A binder for this site on bacterial small ribosomal subunit protein uS3 faced a mixed chemical problem: charged side chains, a small nonpolar patch and the exposed backbone at the end of a helix all lay close together.

Target sequence: MGQKVNPIGLRVGINRTWESRWFAKGEEYAELLHEDLAIRKFLKDKLKNASVSKIVIERPHKKCRVTIHTARPGVVIGKKGADIEKLRRELVAMTTGEVFLNLVEVRKPETDANLVAESIAQQLERRVAFRRAMKRSLQTTMRMGALGCRIMCSGRLGGAEIARTEQYHEGSIPLHTLRADIDYGFAEAMTAMGIIGVKVWIYKGEILEHDPMASERRLQETGEQRARSGRAAA

Starting minibinder, 72 residues: GYREEVRRLQRVTRQLIERYPDSTVLRGYLASLENPNPDVQKAVIIAELFQEDYDLTDEEAEIIRRFLERYQ

The predicted pose of the binder on its target:
């Protein structure tokens, strides 16, 4: 099993776009890392039908802020907010500090690399022809405004006895340009003939300058729902 | 007291882990209950979740019911 290079981490290492954005020292680091892994596994299992692009975990001053990026926030919220409230309670129960739970809507899932990869994987599991799934997704992503897109599938494509890799691309993907905003996604299709890996790269343009209001707008765009870990009685 | 009741919740949690050994959620609950100063609100939430989401034995259900009666 080969490790995937995450171009987002390489491209924006100082810009703090990593999914886990926190510091800790010593033994506390290992404990919080285990906690992050538990949170991610739990949310991936619970929200597999909600088109989740990524889960961002931040830990300012012993707080835990979990942000779920989803194309279907209504599925996460549930009727009268019952599902997101249940989710919040479960997160509070499994964590050591205060927990805040946010949703961010993915408004263009067609240009979200993880969601495109998952969509292709699901089509392969439903036995859609792999070239058709790849080419349609490529075309749709480019039509929705991507400056470049690359889709790569590896495995027993079309049920072939020998595994192979096929890829299609349009536009450019400047992987060695530090300012390039390249979205990378990965998914696996569990087919009757084995696993097919799906990789997607989407070039969205250059990151020219930080907008100082961007963080505030993101917090306001989704209507935050806080997950409280309970304050210890003082 | 509270420490004794938290130990009973820990026992229920360990019994559930035996039945669901792949659950990272249950391991997270156990870690929260094993904190040297376990938060009462977190323990109540855990007990509520056990009651809501799990098939409990009669003994386990009684432990949960008594915990919630005292601390909810």
């Amino acid at each position: 099993m080969g490790q995937k290079v995450n171009p987002i981490g390489l491209r924006v290492g100082i810009n703090r776009t990593w999914e886990s954005r926190w510091f800790a020292k010593g033994e506390e680091y290992a404990e919080l890392l285990h906690e992050d892994l538990a949170i991610r596994k739990f949310l991936k299992d619970k929200l597999k039908n909600a088109s989740v692009s990524k889960i961002v975990i931040e830990r300012p001053h012993k707080k835990c802020r979990v942000t779920i990026h989803t194309a279907r926030p209504g599925v996460v919220i549930g009727k009268k907010g019952a599902d997101i409230e249940k989710l919040r309670r479960e997160l509070v129960a499994m964590t050591t500090g205060e927990v805040f739970l946010n949703l961010v809507e993915v408004r263009k899932p067609e240009t979200d690399a993880n969601l495109v990869a998952e969509s292709i994987a699901q089509q392969l599991e439903r036995r859609v022809a792999f070239r058709r799934a790849m080419k349609r997704s490529l075309q749709t992503t480019m039509r929705m405004g991507a400056l470049g897109c690359r889709i790569m599938c590896s495995g027993r494509l079309g049920g072939a006895e020998i595994a192979r890799t096929e890829q299609y691309h349009e536009g450019s993907i400047p992987l060695h340009t530090l300012r390039a905003d390249i979205d990378y996604g990965f998914a696996e299709a569990m087919t009757a003939m084995g696993i097919i890996g799906v990789k997607v790269w989407i070039y969205k343009g250059e990151i020219l300058e930080h907008d100082p209001m961007a963080s505030e707008r993101r917090l306001q765009e989704t209507g935050e729902q806080r997950a409280r870990s309970g304050r210890a009685a003082a | 007291g509270y420490r004794e009741e938290v130990r009973r919740l820990q026992r229920v949690t360990r019994q559930l882990i035996e039945r669901y050994p792949d659950s990272t959620v249950l391991r997270g609950y156990l870690a929260s209950l094993e904190n040297p100063n376990p938060d009462v609100q977190k323990a109540v939430i855990i007990a509520e979740l056990f009651q809501e989401d799990y098939d409990l034995t009669d003994e386990e259900a009684e432990i949960i019911r008594r915990f919630l009666e005292r601390y909810q």

The binder met the target with its second and third helices. Each step was compared with the reference, the best design so far, and mutations were carried forward only when the variant replaced it. All structures, and whether each change helped or hurt binding, were computed predictions that no measurement confirmed.

## Step 1: K42→M

K42→M, in helix 3, was disfavored by the calculation. The lysine had packed against target V92 and hydrogen-bonded to the backbone of target V92, T95 and G97. The variant had no reliable pose, but methionine's inability to donate such bonds was a likely cause.

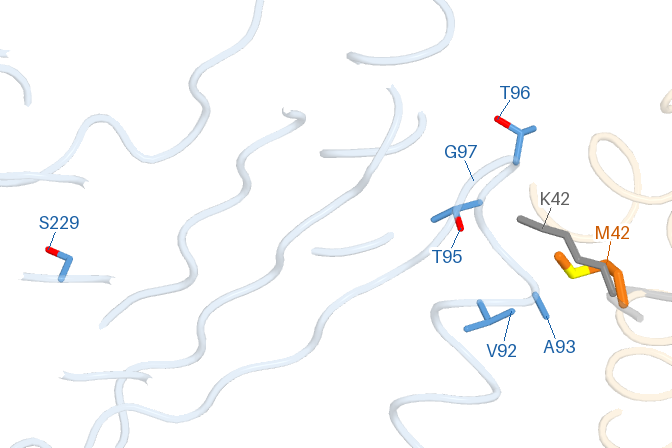
K42→M, with the old side chain gray, the new one orange, and target residues including V92, T95 and G97 blue. Throughout, dashed lines are the polar contacts of just the one model drawn; the discussion ignores those that don't recur across predictions.

## Step 2: S32→Q/I46→E

By the model, S32→Q/I46→E was less likely to bind. In helix 2, S32 had hydrogen-bonded to the backbone of target A93 and T95, while I46 in helix 3 rested on target A93. The variant could not be placed confidently; either glutamine's length or a charge against alanine might have been responsible.

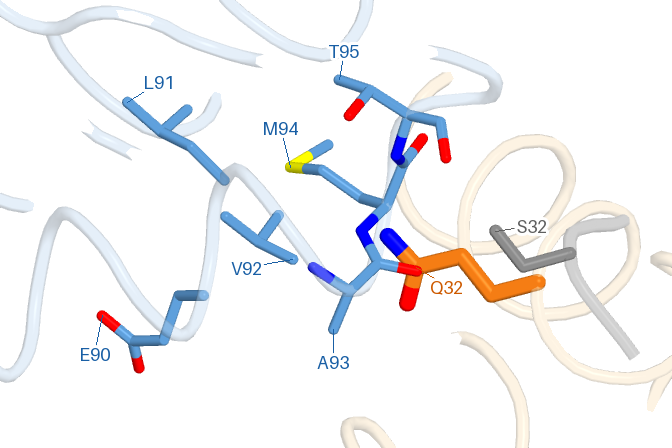
S32→Q, overlaid on the earlier pose, near target A93, M94 and T95.

## Step 3: D53→H

The calculation disfavored D53→H in helix 3. The aspartate had formed a salt bridge with target K86 while lying near the like charge of target E90. Histidine's placement was uncertain, but losing the bridge seemed to outweigh any relief from repulsion.

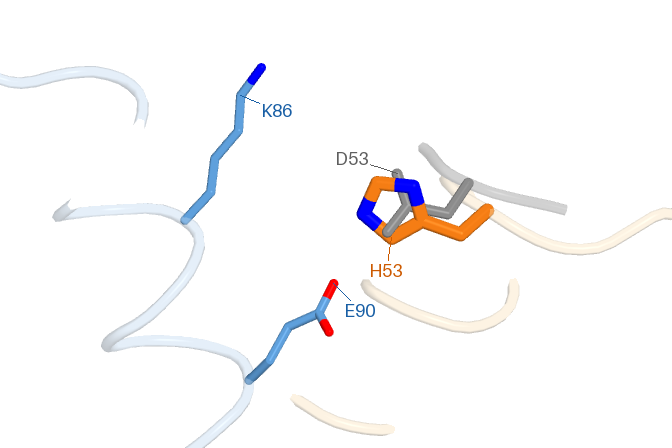
D53→H beside target K86 and E90.

## Step 4: D39→Q/E52→Y

Together, D39→Q/E52→Y made binding less likely in the model. Binder D39, in a loop, had only grazed target R231, whereas E52 in helix 3 had formed salt bridges with target K86 and R89. No dependable pose emerged, and this step could not separate the mutations.

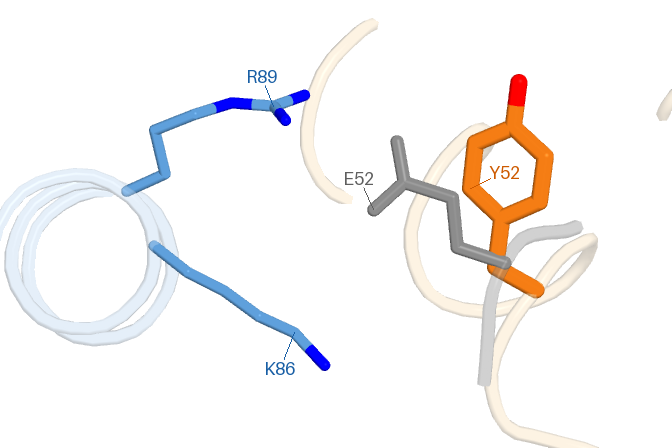
E52→Y near target K86 and R89.

## Step 5: S32→M/K42→W

The pair S32→M/K42→W was disfavored by the calculation. Both original side chains had hydrogen-bonded to the backbone where the target helix ended. Larger, mostly nonpolar groups presumably suited that spot poorly, though the complex was uncertain and neither could be blamed alone.

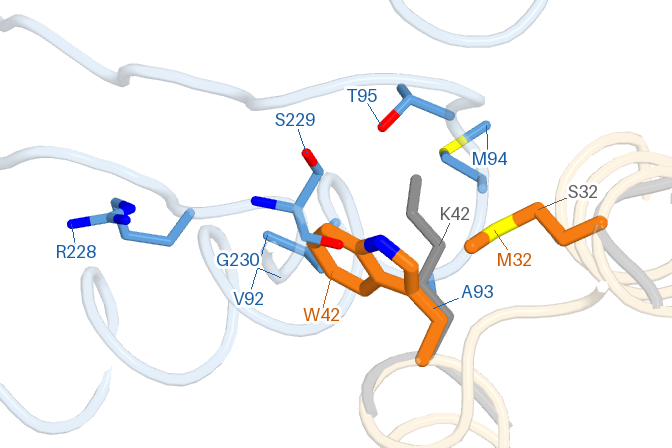
S32→M/K42→W, overlaid on the earlier pose, with target V92 to T95.

## Step 6: E52→Y

Taken alone, E52→Y left the design less likely to bind, by the model. Its pose was unresolved, but a neutral ring could not replace glutamate's salt bridges to target K86 and R89. This mutation might therefore have sufficed to explain step 4.

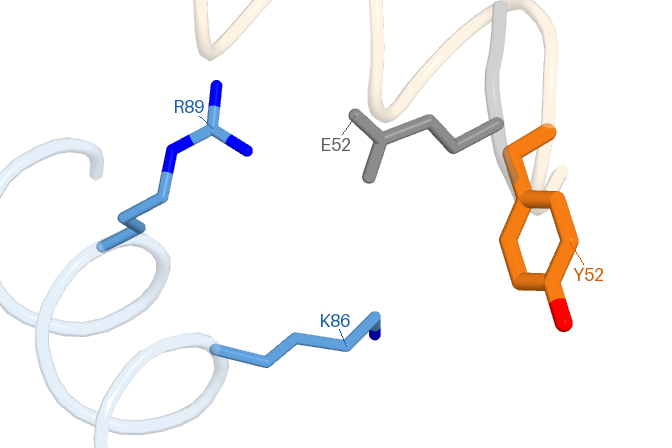
E52→Y with target K86 and R89.

## Step 7: L49→E

The calculation disfavored L49→E in helix 3. Leucine had lain against target E90, so glutamate probably exchanged a packing contact for repulsion between acids. No trustworthy structure was available to check this.

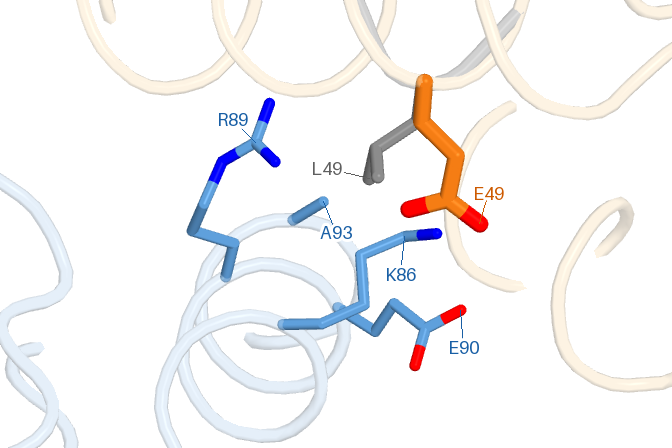
L49→E, overlaid on the earlier pose, among target K86, R89, E90 and A93.

## Step 8: N35→R

N35→R, in the loop between helices 2 and 3, was favored by the calculation and gave the new reference. Asparagine had made no lasting contact, whereas arginine packed against target T96. Its longer reach plausibly extended the edge of the interface.

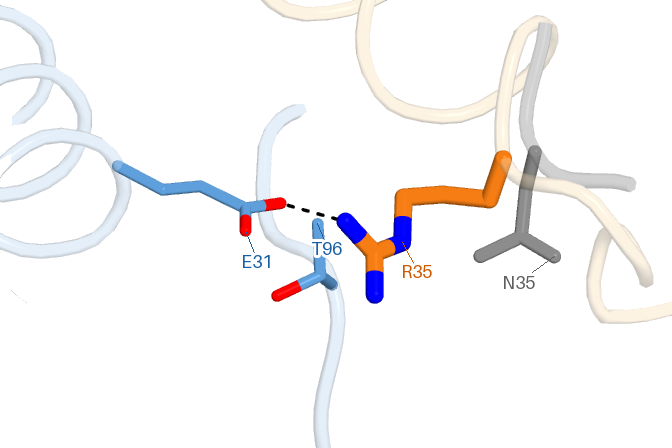
N35→R with target E31 and T96.

## Step 9: I46→F

With I46→F, the design was far less likely to bind, by the model. Isoleucine had sat against target A93, and the variant found no reliable pose. Alongside step 2, this suggested a close fit that suited a moderate aliphatic side chain.

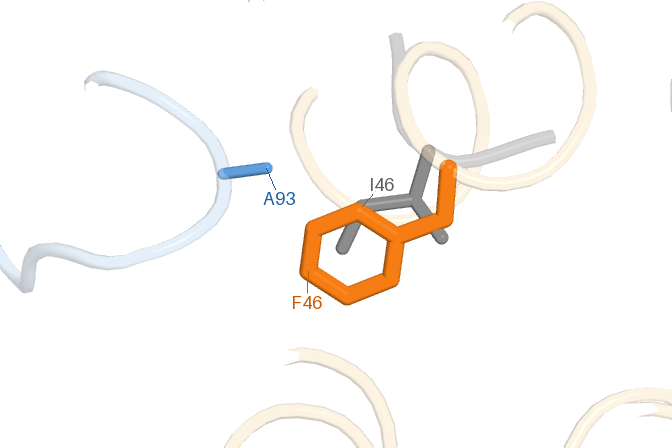
I46→F beside target A93.

## Step 10: Y29→L

Y29→L, in helix 2, was disfavored by the calculation. Tyrosine had covered target A93 and M94; leucine reached only A93, and binder I46 lost its own contact with that alanine. The ring thus appeared to support neighboring packing as well as its own.

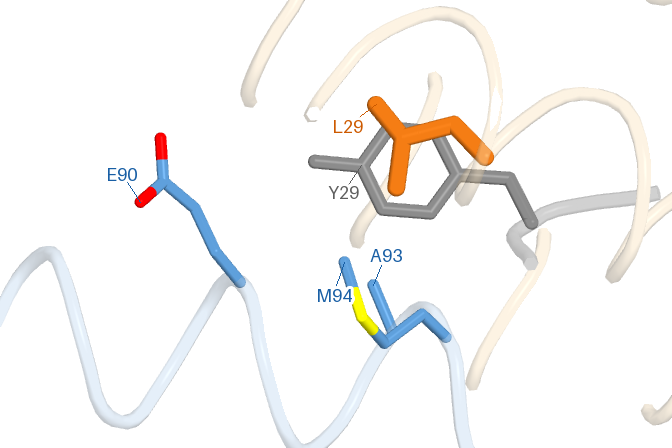
Y29→L near target E90, A93 and M94.

## Step 11: S32→N/R35→N

The calculation strongly favored S32→N/R35→N, which became the reference. Binder N32 kept serine's hydrogen bonds to the backbone of target A93 and T95, while the reversion at 35 gave up target T96. Binder V25 gained packing against target M94, and binder T24 and L49 lost target K41 and K86, respectively.

Only S32→N now distinguished the design from the start, which pointed to that mutation as the source of the gain. The amide may have met the backbone with better geometry, but the contacts did not explain so large an effect.

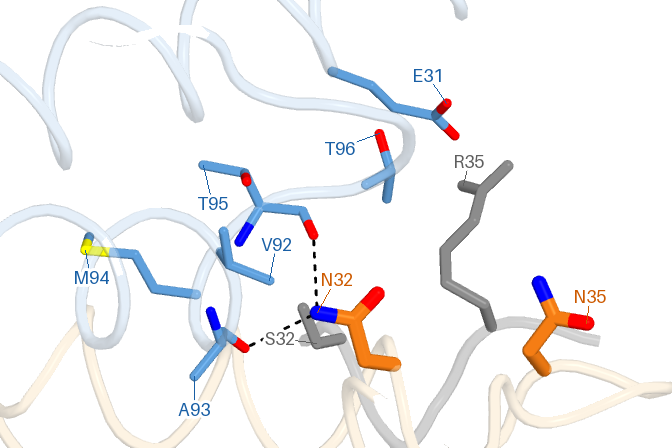
S32→N/R35→N with target A93, T95 and T96.

## Step 12: Y2→F/Y29→L

Y2→F/Y29→L made binding far less likely in the model. Binder Y2, in helix 1, had no persistent contact, whereas Y29 had packed against target A93 and M94. Step 10 cast suspicion on the leucine, but the pose was uncertain and a contribution from Y2→F could not be excluded.

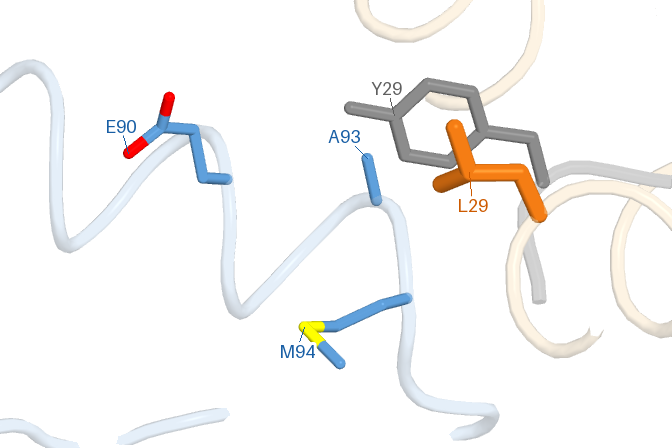
Y29→L with target E90, A93 and M94.

## Step 13: E52→D

E52→D was strongly disfavored by the calculation. Glutamate had bridged target K86 and R89, but aspartate held no steady contact, and binder I45 and L49 lost their packing against target V92 and R89, respectively. Charge was apparently insufficient without the reach of the extra methylene.

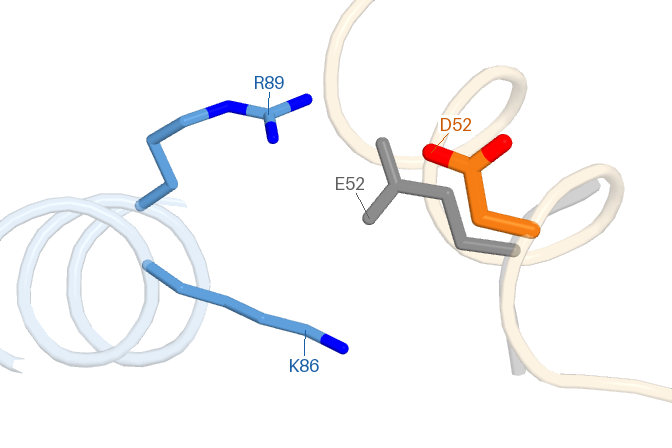
E52→D near target K86 and R89.

## Step 14: V25→K

By the model, V25→K in helix 2 was more likely to bind, and it became the reference. Lysine preserved valine's packing against target F42 and M94 and added a salt bridge to target E90, while binder L49 regained target K86. These gains seemed to outweigh the nearby positive charge of target K46.

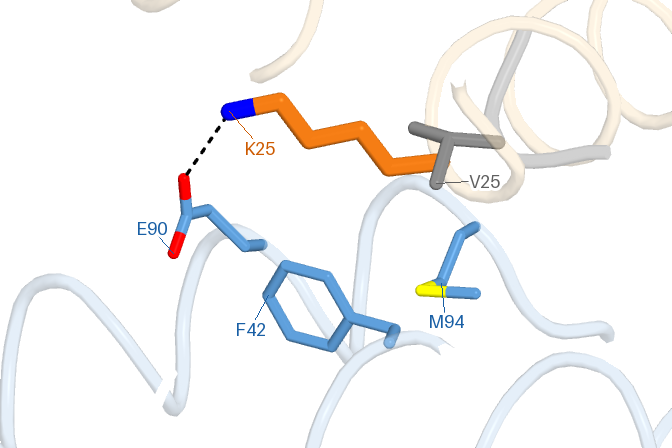
V25→K among target F42, E90 and M94.

## Step 15: K42→A

The calculation disfavored K42→A. Lysine had hydrogen-bonded to the backbone of target V92, T95 and G97 and packed against target V92, T96 and G97; alanine merely brushed V92. Binder N32 gained a bond to that valine's backbone, and binder K25 no longer lay near target K46, but these shifts apparently did not compensate.

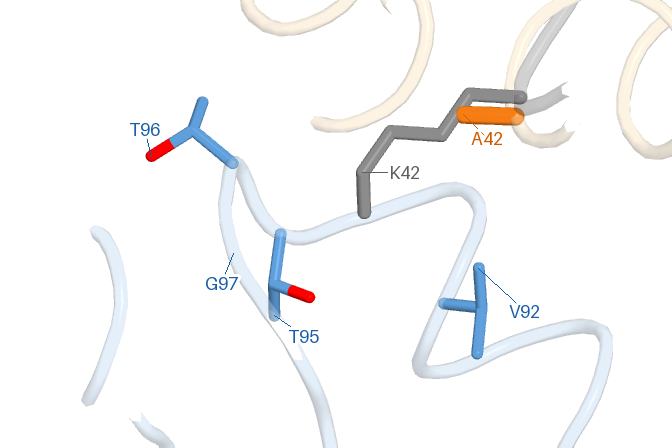
K42→A with target V92, T95, T96 and G97.

## Step 16: N32→Y/K42→Q

The N32→Y/K42→Q variant was far less likely to bind, by the model. Both side chains that had bonded to the target backbone were replaced, and no credible pose remained. Tyrosine may have been too bulky and glutamine a poor substitute for a charged donor, but their effects were inseparable.

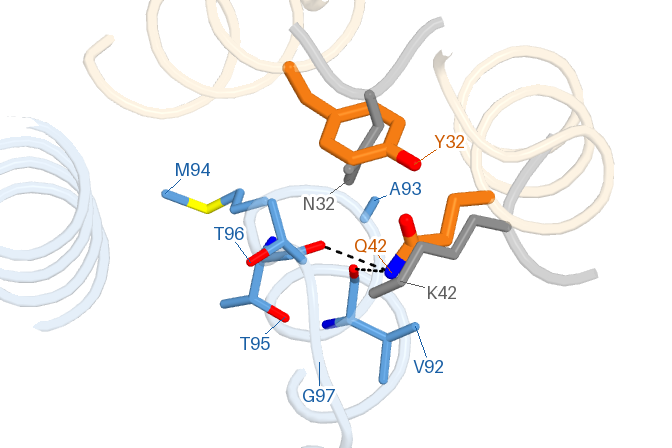
N32→Y/K42→Q along target V92 to G97.

## Step 17: K25→G

K25→G was disfavored by the calculation. Glycine only skimmed target F42 and M94 and lacked lysine's salt bridge to target E90. These losses, perhaps with glycine's low helix propensity, probably cost more than escaping target K46 saved.

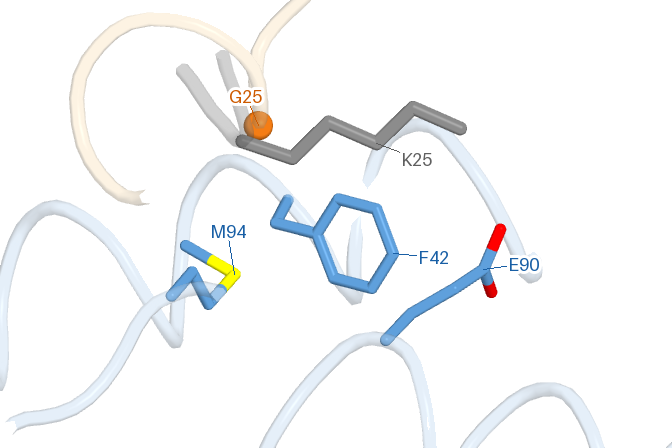
K25→G near target F42, E90 and M94.

## Step 18: K42→N

The calculation strongly disfavored K42→N. Lysine's backbone hydrogen bonds gave way to faint contact with target V92 and T95, and binder N32 and K25 changed contacts as in step 15. A short, neutral amide seemed unable to stand in for lysine, although the contacts did not explain why the penalty exceeded alanine's.

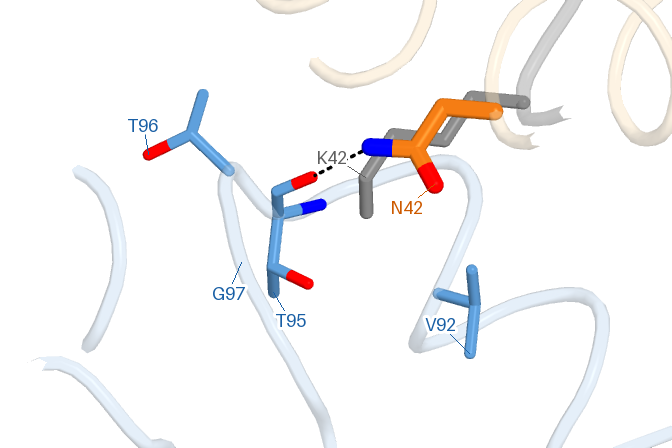
K42→N beside target V92, T95, T96 and G97.

## The final design and the target's preferences

The best design was that of step 14, which differed from the start by V25→K/S32→N. It was far more likely to bind than the start, by the model, and its interface was predicted with confidence.

Final sequence: GYREEVRRLQRVTRQLIERYPDSTKLRGYLANLENPNPDVQKAVIIAELFQEDYDLTDEEAEIIRRFLERYQ

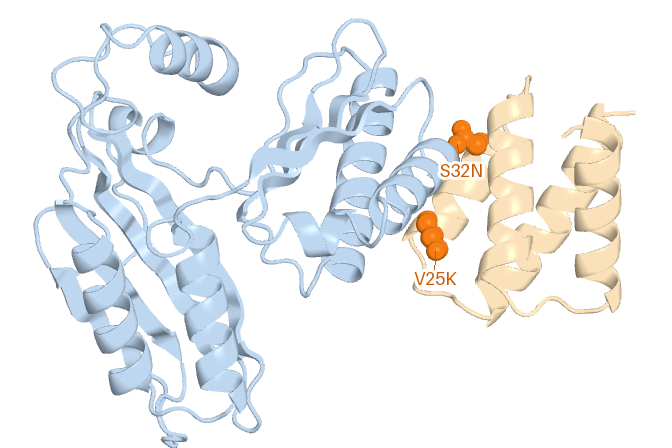
The whole final complex, with the target pale blue, the binder pale orange and the V25→K/S32→N side chains as orange spheres.

The predictions favored a binder that offered hydrogen-bond donors to the target backbone between V92 and G97. Asparagine served best at binder position 32 and lysine at 42, where every replacement tried was disfavored.

Over the nonpolar patch of target F42, A93 and M94, they favored an aromatic ring at binder position 29, isoleucine at 46, and lysine at 25, whose chain could pack while its charge met target E90. Toward target K86 and R89, they favored leucine at binder position 49, the full length of glutamate at 52 and aspartate at 53. Binder T24, I45 and E48 also made contact but were never varied.

The changes to avoid, by these calculations, were shortening or neutralizing the charged side chains that reached the target, enlarging position 46, trimming position 29, and setting an acid at 49 against target E90.